Student: Which surface of the target does this binder cover?

Tutor: A patch formed by the strands near the C-terminus and a few neighbouring loops. The target is the bifunctional adenosylcobinamide kinase/adenosylcobinamide-phosphate guanylyltransferase from Eubacteriales, or possibly one domain of it.

Student: Here is the target sequence: MILIIGGAYQGKLAFAKEKFNVNDKNIFFCNDESINIDFDKKIIANIDKFILAMLKNNIEPIIYIKDNIDKFKNKIITCEDISCGIVPIDYEMRMLRESIGHCLSILSKNSDKVVRLFCGIPMELK

And the starting design, a 66-residue minibinder with three helices: SVEEMKETFRKYLKKNGYDLEGFLKLKKKILKNVENIEDKISPEEYKEEKRETKEILRDNEEEFKQ

Co-folded model of the target and the binder:
């Protein structure tokens, strides 16, 4: 499993596609309206939105990821870093940030490679 | 956090053997990349992203001057 973390528009998906030579047809885009993941795809993009969708549906994302960790093996996962900005963080955003942090800890422990993008610069953490 | 990123970036620079000249080239690329997101996010978000990025770059540049 490979985990790619960075802010919005910092080229996480472009980096993943180019580095691992993945076709656009092999990308699943998470959104905050669906709790489904197509595990036939190589890249699972925007797992932060999947986590939000699970929270909206009263499903614990941490438990789901632990119970289904084998489905994420050999996948490339992208996650947005939501720790930026001067805008006040409301209760729901604080819950989301905490849940993403815990899920990233689990995903990172199960990853062979973790990359953090800093303004488009890929920094390998492990 | 900005402090976590400062440390991460410092480790990255050391691991990859950057000298001052290499760092200044990287800094230019990073600042250009920040500018490319100006029309993708709100003006307030852009100001904060640019401020944080400049702080991280300045912190690491000062390490080369010591």
């Amino acid at each position: 499993m490979i985990l790619i973390i960075g802010g919005a528009y910092q080229g996480k998906l472009a980096f993943a596609k180019e580095k691992f030579n993945v076709n656009d047809k092999n990308i699943f885009f998470c959104n905050d309206e669906s709790i489904n993941i197509d595990f036939d795809k190589k890249i699972i993009a925007n797992i932060d939105k999947f986590i939000l969708a699970m929270l909206k549906n009263n499903i614990e994302p941490i438990i789901y990821i632990k119970d289904n960790i084998d489905k994420f093996k050999n996948k490339i996962i992208t996650c947005e870093d939501i720790s930026c900005g001067i805008v006040p963080i409301d209760y729901e955003m604080r819950m989301l940030r905490e849940s993403i942090g815990h899920c990233l800890s689990i995903l990172s422990k199960n990853s062979d490679k973790v990359v953090r993008l800093f303004c488009g610069i890929p920094m390998e953490l492990k | 956090s900005v402090e976590e990123m400062k440390e991460t970036f410092r480790k990255y620079l050391k691991k990859n053997g950057y000298d001052l000249e290499g760092f200044l080239k990287l800094k230019k690329k990073i600042l250009k990349n920040v500018e490319n997101i100006e029309d993708k996010i709100s003006p307030e978000e852009y100001k904060e992203e640019k401020r944080e990025t400049k702080e991280i770059l300045r912190d690491n540049e000062e390490e080369f001057k010591q």

Tutor: On the target, the strands present Arg116, Phe118 and the stretch from Ile121 to Leu125, while the loops include Tyr9, Gln10, Ile86 and Cys119. Every change is made in the binder and compared with the parent, the best design so far. The structures and outcomes all come from computation, and none is measured in an assay.

Student: Binder Asn33, in helix 2, rests against target Cys119 and hydrogen-bonds to its backbone. Quick sanity check on N33Q: gain, loss, or wash?

Tutor: A predicted loss, with no reliable placement of the binder. Glutamine keeps the amide but adds a carbon, which may carry it past the backbone group that asparagine reaches.

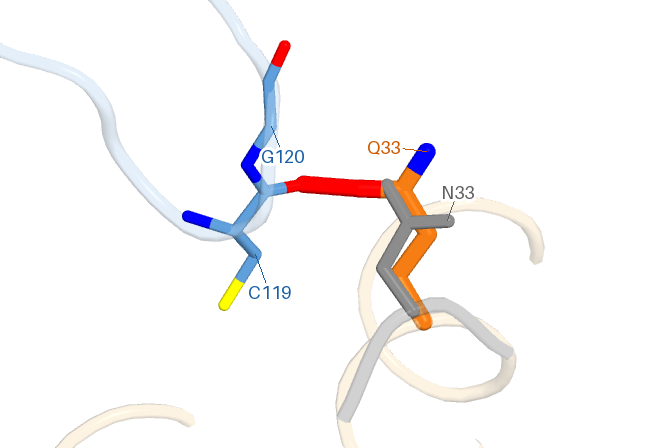
N33Q near target Cys119 and Gly120, with the old side chain gray, the new one orange and target residues blue. Each close-up shows one of several predicted models, with close polar atoms joined by dashes; the text counts only contacts that most of the models share.

Student: Should N33W, replacing that same asparagine on target Cys119, go into the affinity-maturation round?

Tutor: Yes; it is predicted to boost binding, and it becomes the parent. Trp33 gives up the hydrogen bond to Cys119 but lies across target Tyr9, Gln10, Cys119 and Gly120. Bridging two loops with one broad ring seems to outweigh both that bond and the contacts lost elsewhere: binder Lys29 leaves target Ile121, and binder Val34 and Thr53 leave Cys119.

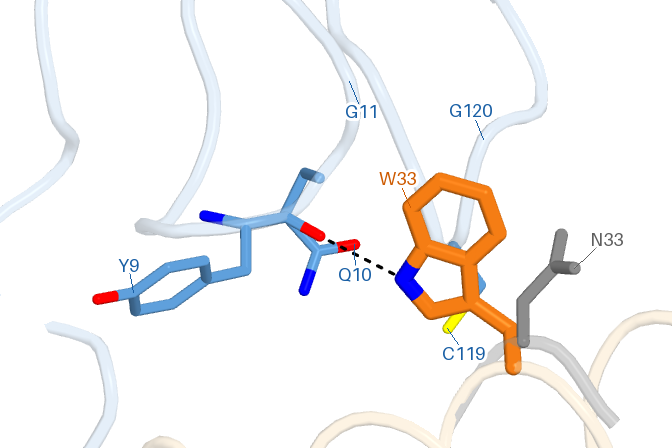
N33W beside target Tyr9, Gln10, Gly11, Cys119 and Gly120.

Student: With binder Trp33 now spanning those two loops, is there any binding benefit from W33S?

Tutor: None. It's a major predicted liability, and the binder has no dependable pose. Serine is probably far too short to touch both loops.

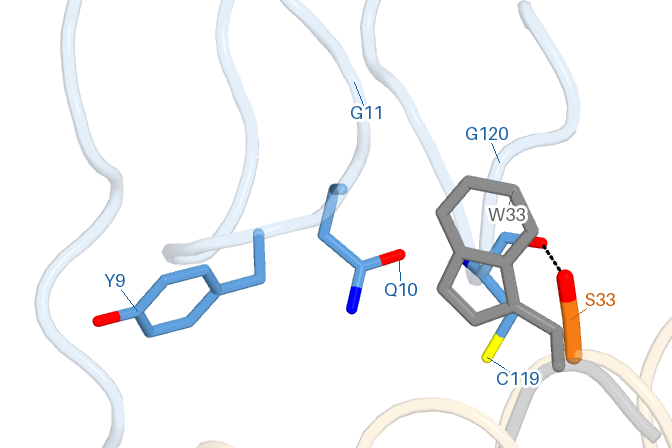
W33S with target Tyr9, Gln10, Gly11, Cys119 and Gly120.

Student: Would W33L, putting an aliphatic side chain on those loops in place of the ring, hurt how the binder sticks?

Tutor: Yes, it's predicted to hurt badly, and the docking again becomes uncertain. Hydrophobicity alone appears insufficient. Branched leucine lacks the reach and flat face that let an indole lie along backbone.

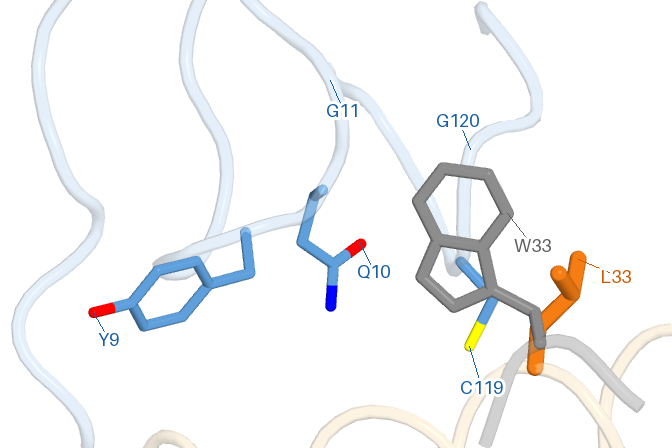
W33L next to target Tyr9, Gln10, Gly11, Cys119 and Gly120.

Student: Also in helix 2, binder Leu26 sits against target Ile121. Does L26Y compromise binding relative to the parent?

Tutor: Yes, severely, in the prediction. There is no trustworthy pose to inspect, but a bulky ring with a hydroxyl may fit poorly where two aliphatic side chains meet.

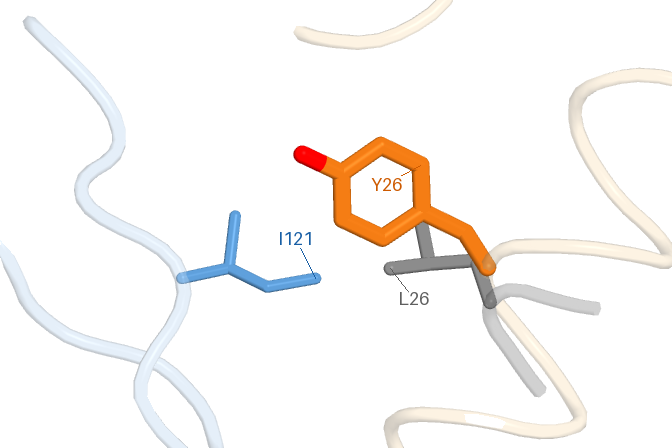
L26Y alongside target Ile121.

Student: And L26S, at that same contact with target Ile121: gain, loss, or wash?

Tutor: A large predicted loss, with the binder's position unresolved. Serine presumably removes the nonpolar cover over Ile121. With tyrosine also faring badly, the site seems to favor a medium-sized hydrophobic residue.

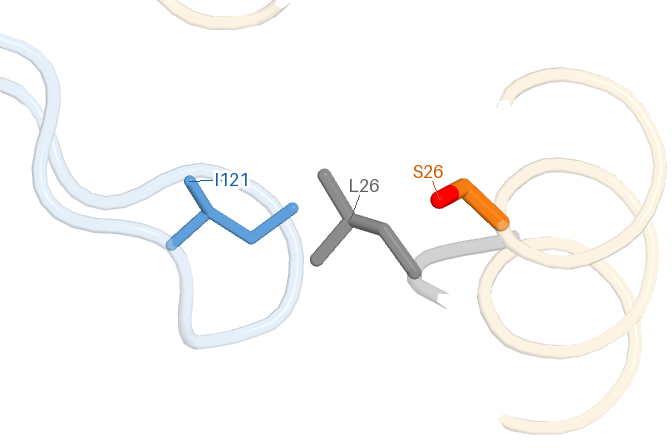
L26S alongside target Ile121.

Student: Take L26K/I37T/E45F. In the binder, Leu26 meets target Ile121, Ile37 in helix 2 grazes target Tyr9, and Glu45 in helix 3 has no consistent partner. Should this variant go forward?

Tutor: No; it is expected to undermine binding heavily, and it yields no convincing complex. A charge beside Ile121 is a plausible culprit, but the three changes can't be separated.

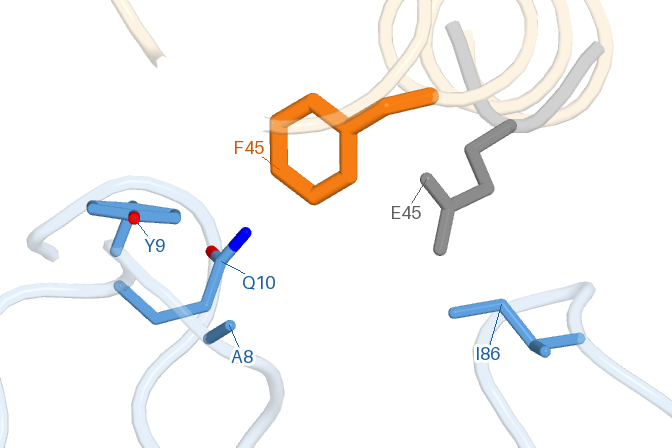
E45F near target Ala8, Tyr9, Gln10 and Ile86, with the variant laid onto the parent's pose.

Student: In helix 1, binder Tyr12 lies over target Ile121 and Met123. Any binding benefit from Y12N?

Tutor: None; the prediction is much worse, and the binder finds no settled position. A short polar amide probably can't cover those two hydrophobic side chains as a ring does.

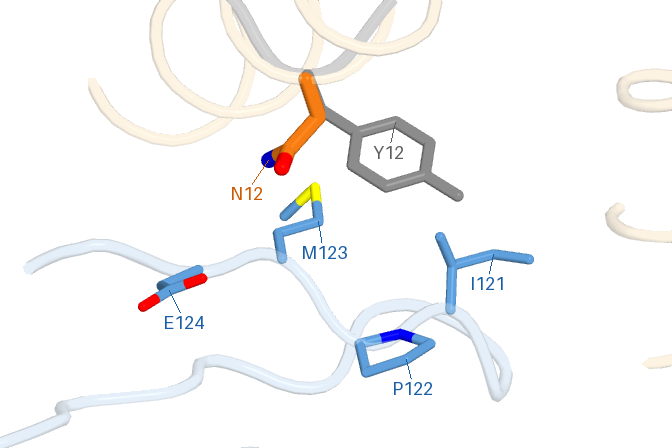
Y12N by target Ile121, Pro122, Met123 and Glu124, with the variant superposed on the parent's pose.

Student: One turn earlier, binder Thr8 touches target Met123. Would T8W hurt binding?

Tutor: Yes, it's predicted to hurt a great deal, leaving no credible pose. An indole may simply be too large between helix 1 and the strand, so the bulk that helps at binder position 33 doesn't transfer here.

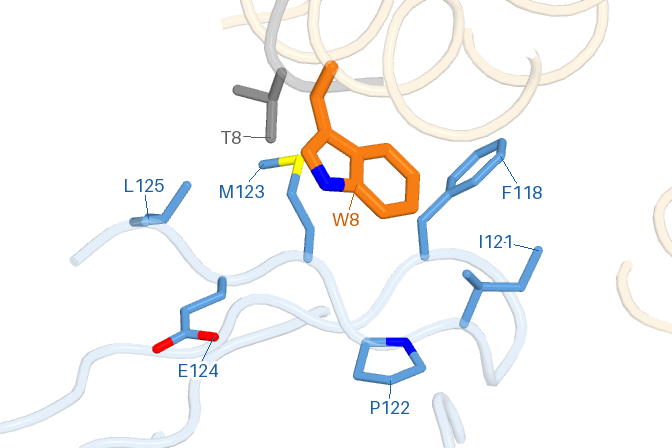
T8W with target Phe118 and the stretch from Ile121 to Leu125.

Student: Binder Ile30, in helix 2, nestles against target Phe118, Cys119 and Ile121. Does I30L compromise binding?

Tutor: Yes, the modelled binding is weaker. Leu30 touches the same three residues, so its contacts don't explain the drop, though the shifted branch may fit less snugly. Binder Glu45 also ends up near target Glu80, a pairing of like charges that could contribute.

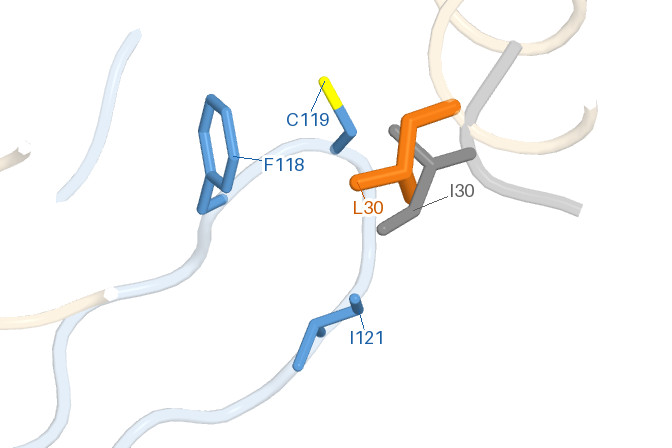
I30L against target Phe118, Cys119 and Ile121.

Student: F9E/L26F/T53E touches every helix. Binder Phe9 contacts target Phe118 and Met123, binder Leu26 contacts target Ile121, and binder Thr53 contacts target Phe118. Gain, loss, or wash?

Tutor: A heavy predicted loss, with no well-defined docking. Putting two carboxylates by the target's Phe118 would likely be costly, since they must shed water and get little in return. No single change can be blamed, though.

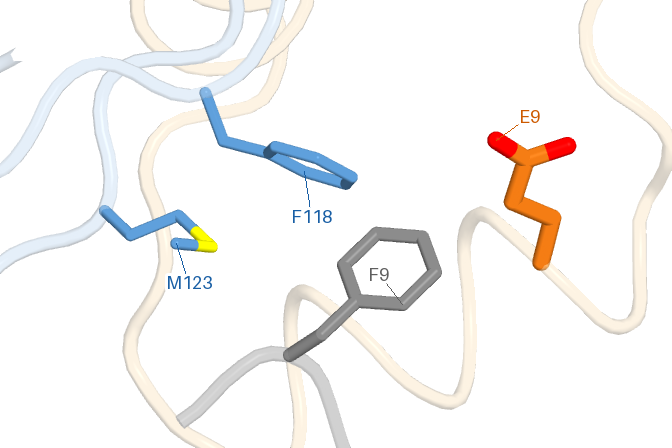
F9E near target Phe118 and Met123, with the variant placed on the parent's pose.

Student: What about Y12P/L26Y/W33Y? Binder Tyr12 and Leu26 share target Ile121, Tyr12 also reaches target Met123, and binder Trp33 spans the loops. Does it belong in the maturation round?

Tutor: No; predicted binding falls sharply and the placement is unreliable. L26Y is already damaging alone, and proline tends to disrupt a helix, so this says little about whether tyrosine could serve at position 33.

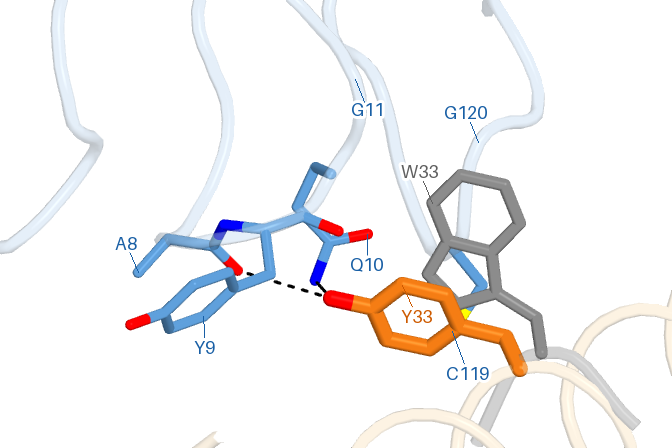
W33Y with target Ala8, Tyr9, Gln10, Gly11, Cys119 and Gly120.

Student: Binder Glu49, in helix 3, hydrogen-bonds to target Gln10 in the starting design but only brushes it in the parent. Any binding benefit from E49Q?

Tutor: Yes, a predicted benefit, and this variant becomes the parent. Gln49 makes only glancing contact with target Ala8 and Gln10, which hardly accounts for the gain. Perhaps a neutral amide is easier to hold near this loop than a charge with no partner.

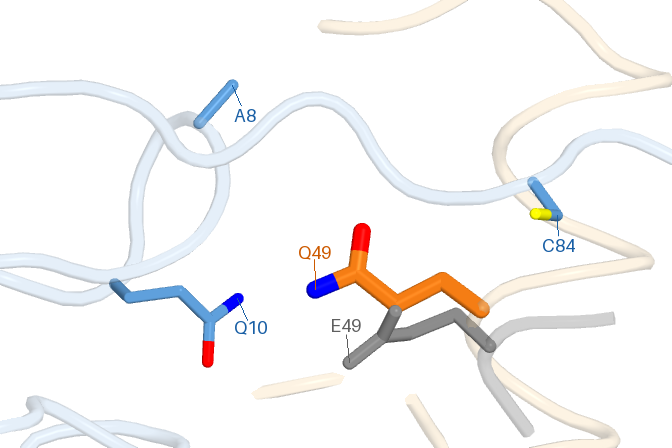
E49Q near target Ala8, Gln10 and Cys84.

Student: In this parent, binder Trp33 hydrogen-bonds to the backbone of target Tyr9 and covers target Gln10, Gly11, Cys119 and Gly120. Binder Val2 in helix 1 and Asp19 in a loop have no lasting target contact. Would V2S/D19T/W33D hurt?

Tutor: Yes, it's predicted to hurt severely. Asp33 only skims Cys119, and binder Ile37 loses its packing against Tyr9. Binder Ser2 and Thr19 remain off the interface, so losing the ring is the likeliest cause, although this variant doesn't isolate it.

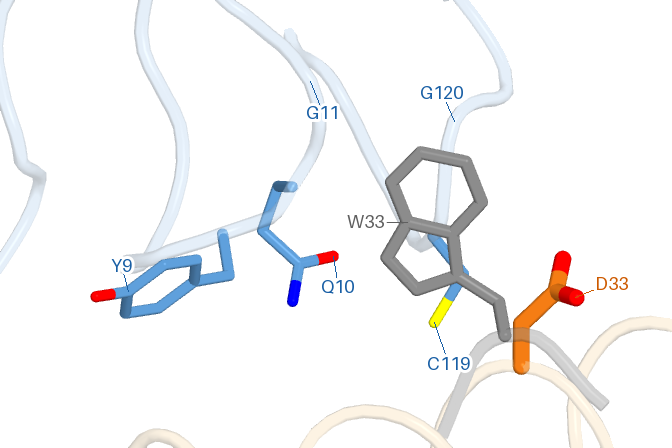
W33D beside target Tyr9, Gln10, Gly11, Cys119 and Gly120.

Student: Binder Gly22, in helix 2, makes no regular contact with the target. Does G22A compromise binding?

Tutor: No, it roughly matches the parent in the prediction, so the parent stays. Ala22 doesn't engage the target either, and binder Ile37 slips off target Tyr9 at no evident cost. Alanine generally suits helices better than glycine, but no advantage shows here.

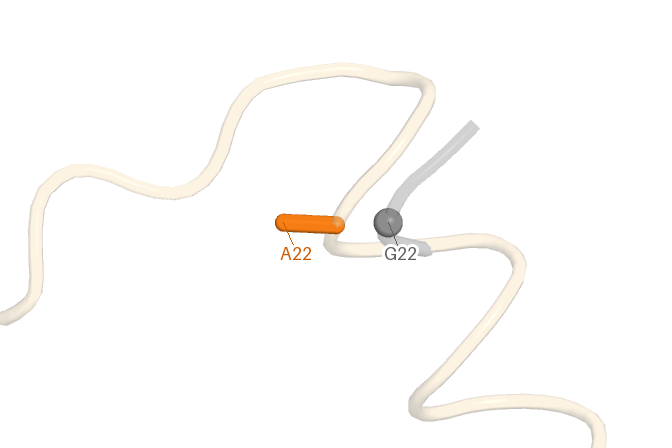
G22A, with no target residue close enough to be drawn.

Student: Back to binder Tyr12, over target Ile121 and Met123. Quick check on Y12L: gain, loss, or wash?

Tutor: A large predicted loss, without a reliable pose. Polar asparagine and nonpolar leucine both do badly here, which suggests that the ring's shape matters more than hydrophobicity alone.

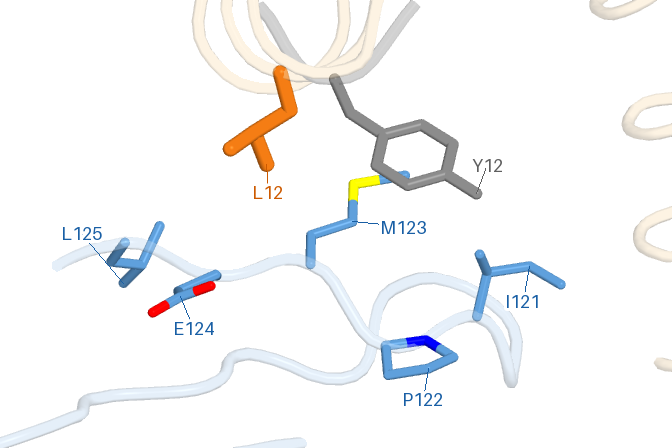
Y12L with the target stretch from Ile121 to Leu125.

Student: W33N returns the starting residue to where binder Trp33 bridges the loops and bonds to the backbone of target Tyr9. Should it go forward?

Tutor: No; it is expected to weaken binding greatly. Asn33 recovers its contact and backbone hydrogen bond with target Cys119, while binder Val34 regains Cys119 and binder Met5 picks up target Met123. None of that appears to replace the link to the loop carrying Tyr9.

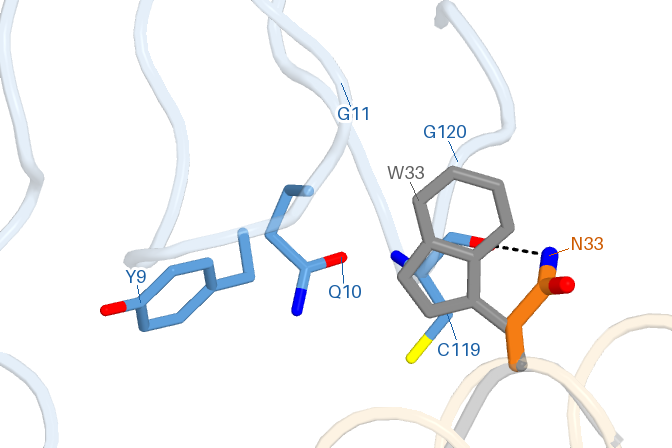
W33N next to target Tyr9, Gln10, Gly11, Cys119 and Gly120.

Student: Consider T8E/Y12H/I37M. Binder Thr8 now touches target Met123 and Leu125, binder Tyr12 covers target Ile121 and Met123, and binder Ile37 leans on target Tyr9. Any binding benefit?

Tutor: Yes, a predicted benefit, and all three changes enter the parent. Glu8 lies against target Arg116 and Leu125 and forms a salt bridge with Arg116. His12 keeps a ring on Ile121 and Met123, and Met37 lightly touches target Ala8, Tyr9 and Gln10. The charge pair is an appealing explanation, but the credit belongs to the set.

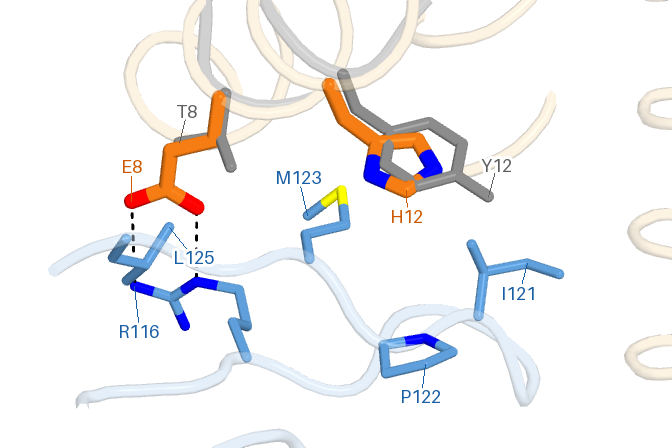
Y12H and T8E with target Arg116, Ile121, Pro122, Met123 and Leu125.

Student: In L26F/I41V/E48K, binder Leu26 starts against target Ile121, binder Ile41 in a loop against target Tyr9, and binder Glu48 in helix 3 against target Ile86. Would this variant hurt?

Tutor: Yes, it's predicted to hurt a lot. Phe26 still meets Ile121, but Val41 only grazes target Ala8 and Tyr9, and Lys48 trades Ile86 for a hydrogen bond to target Ser83. Binder Gln49 also gains one to target Gln10. Exposed hydrogen bonds may be poor compensation for lost packing, though the individual effects are unknown.

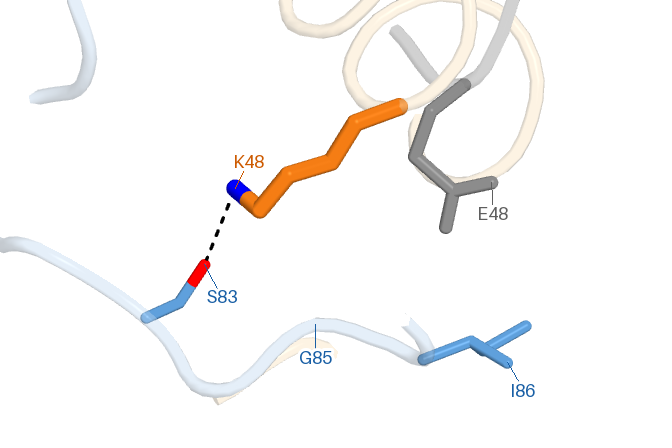
E48K near target Ser83, Gly85 and Ile86.

Student: Which design comes out best overall?

Tutor: The one carrying T8E/Y12H/N33W/I37M/E49Q. It is predicted to bind far better than the start, and its interface is modelled with confidence.

Its sequence is: SVEEMKEEFRKHLKKNGYDLEGFLKLKKKILKWVENMEDKISPEEYKEQKRETKEILRDNEEEFKQ

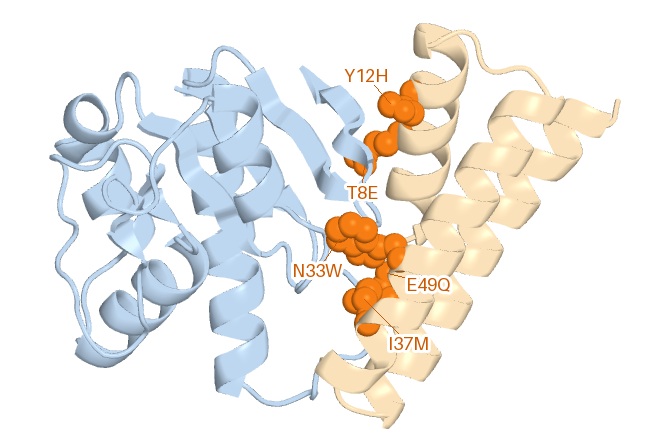
The whole final complex, with the target pale blue, the binder pale orange and the side chains that differ from the start as orange spheres.

Student: So what does this target want from a binder?

Tutor: The predictions favor tryptophan at binder position 33, bridging the target's Tyr9 and Cys119 loops and hydrogen-bonding to the backbone of Tyr9. They also favor close-fitting cover over target Phe118, Ile121 and Met123. That means leucine at 26, isoleucine at 30 and a ring at 12, either tyrosine or the histidine of the final combination. Binder Met5, Phe9, Thr53 and Ile56 complete the packing around Phe118, though none is tested alone.

Around that core, the best design pairs binder Glu8 with target Arg116 and binder Lys15 with target Glu124. Binder Lys40 and Ile41 rest on target Tyr9, binder Glu48 rests on target Ile86, and neutral glutamine is preferred to glutamate at 49.

The predictions argue against smaller side chains at 33, losing the ring at 12, tryptophan at 8, serine or tyrosine at 26, and even leucine at 30. Charges facing the hydrophobic patch also look risky, although that evidence comes only from combined changes.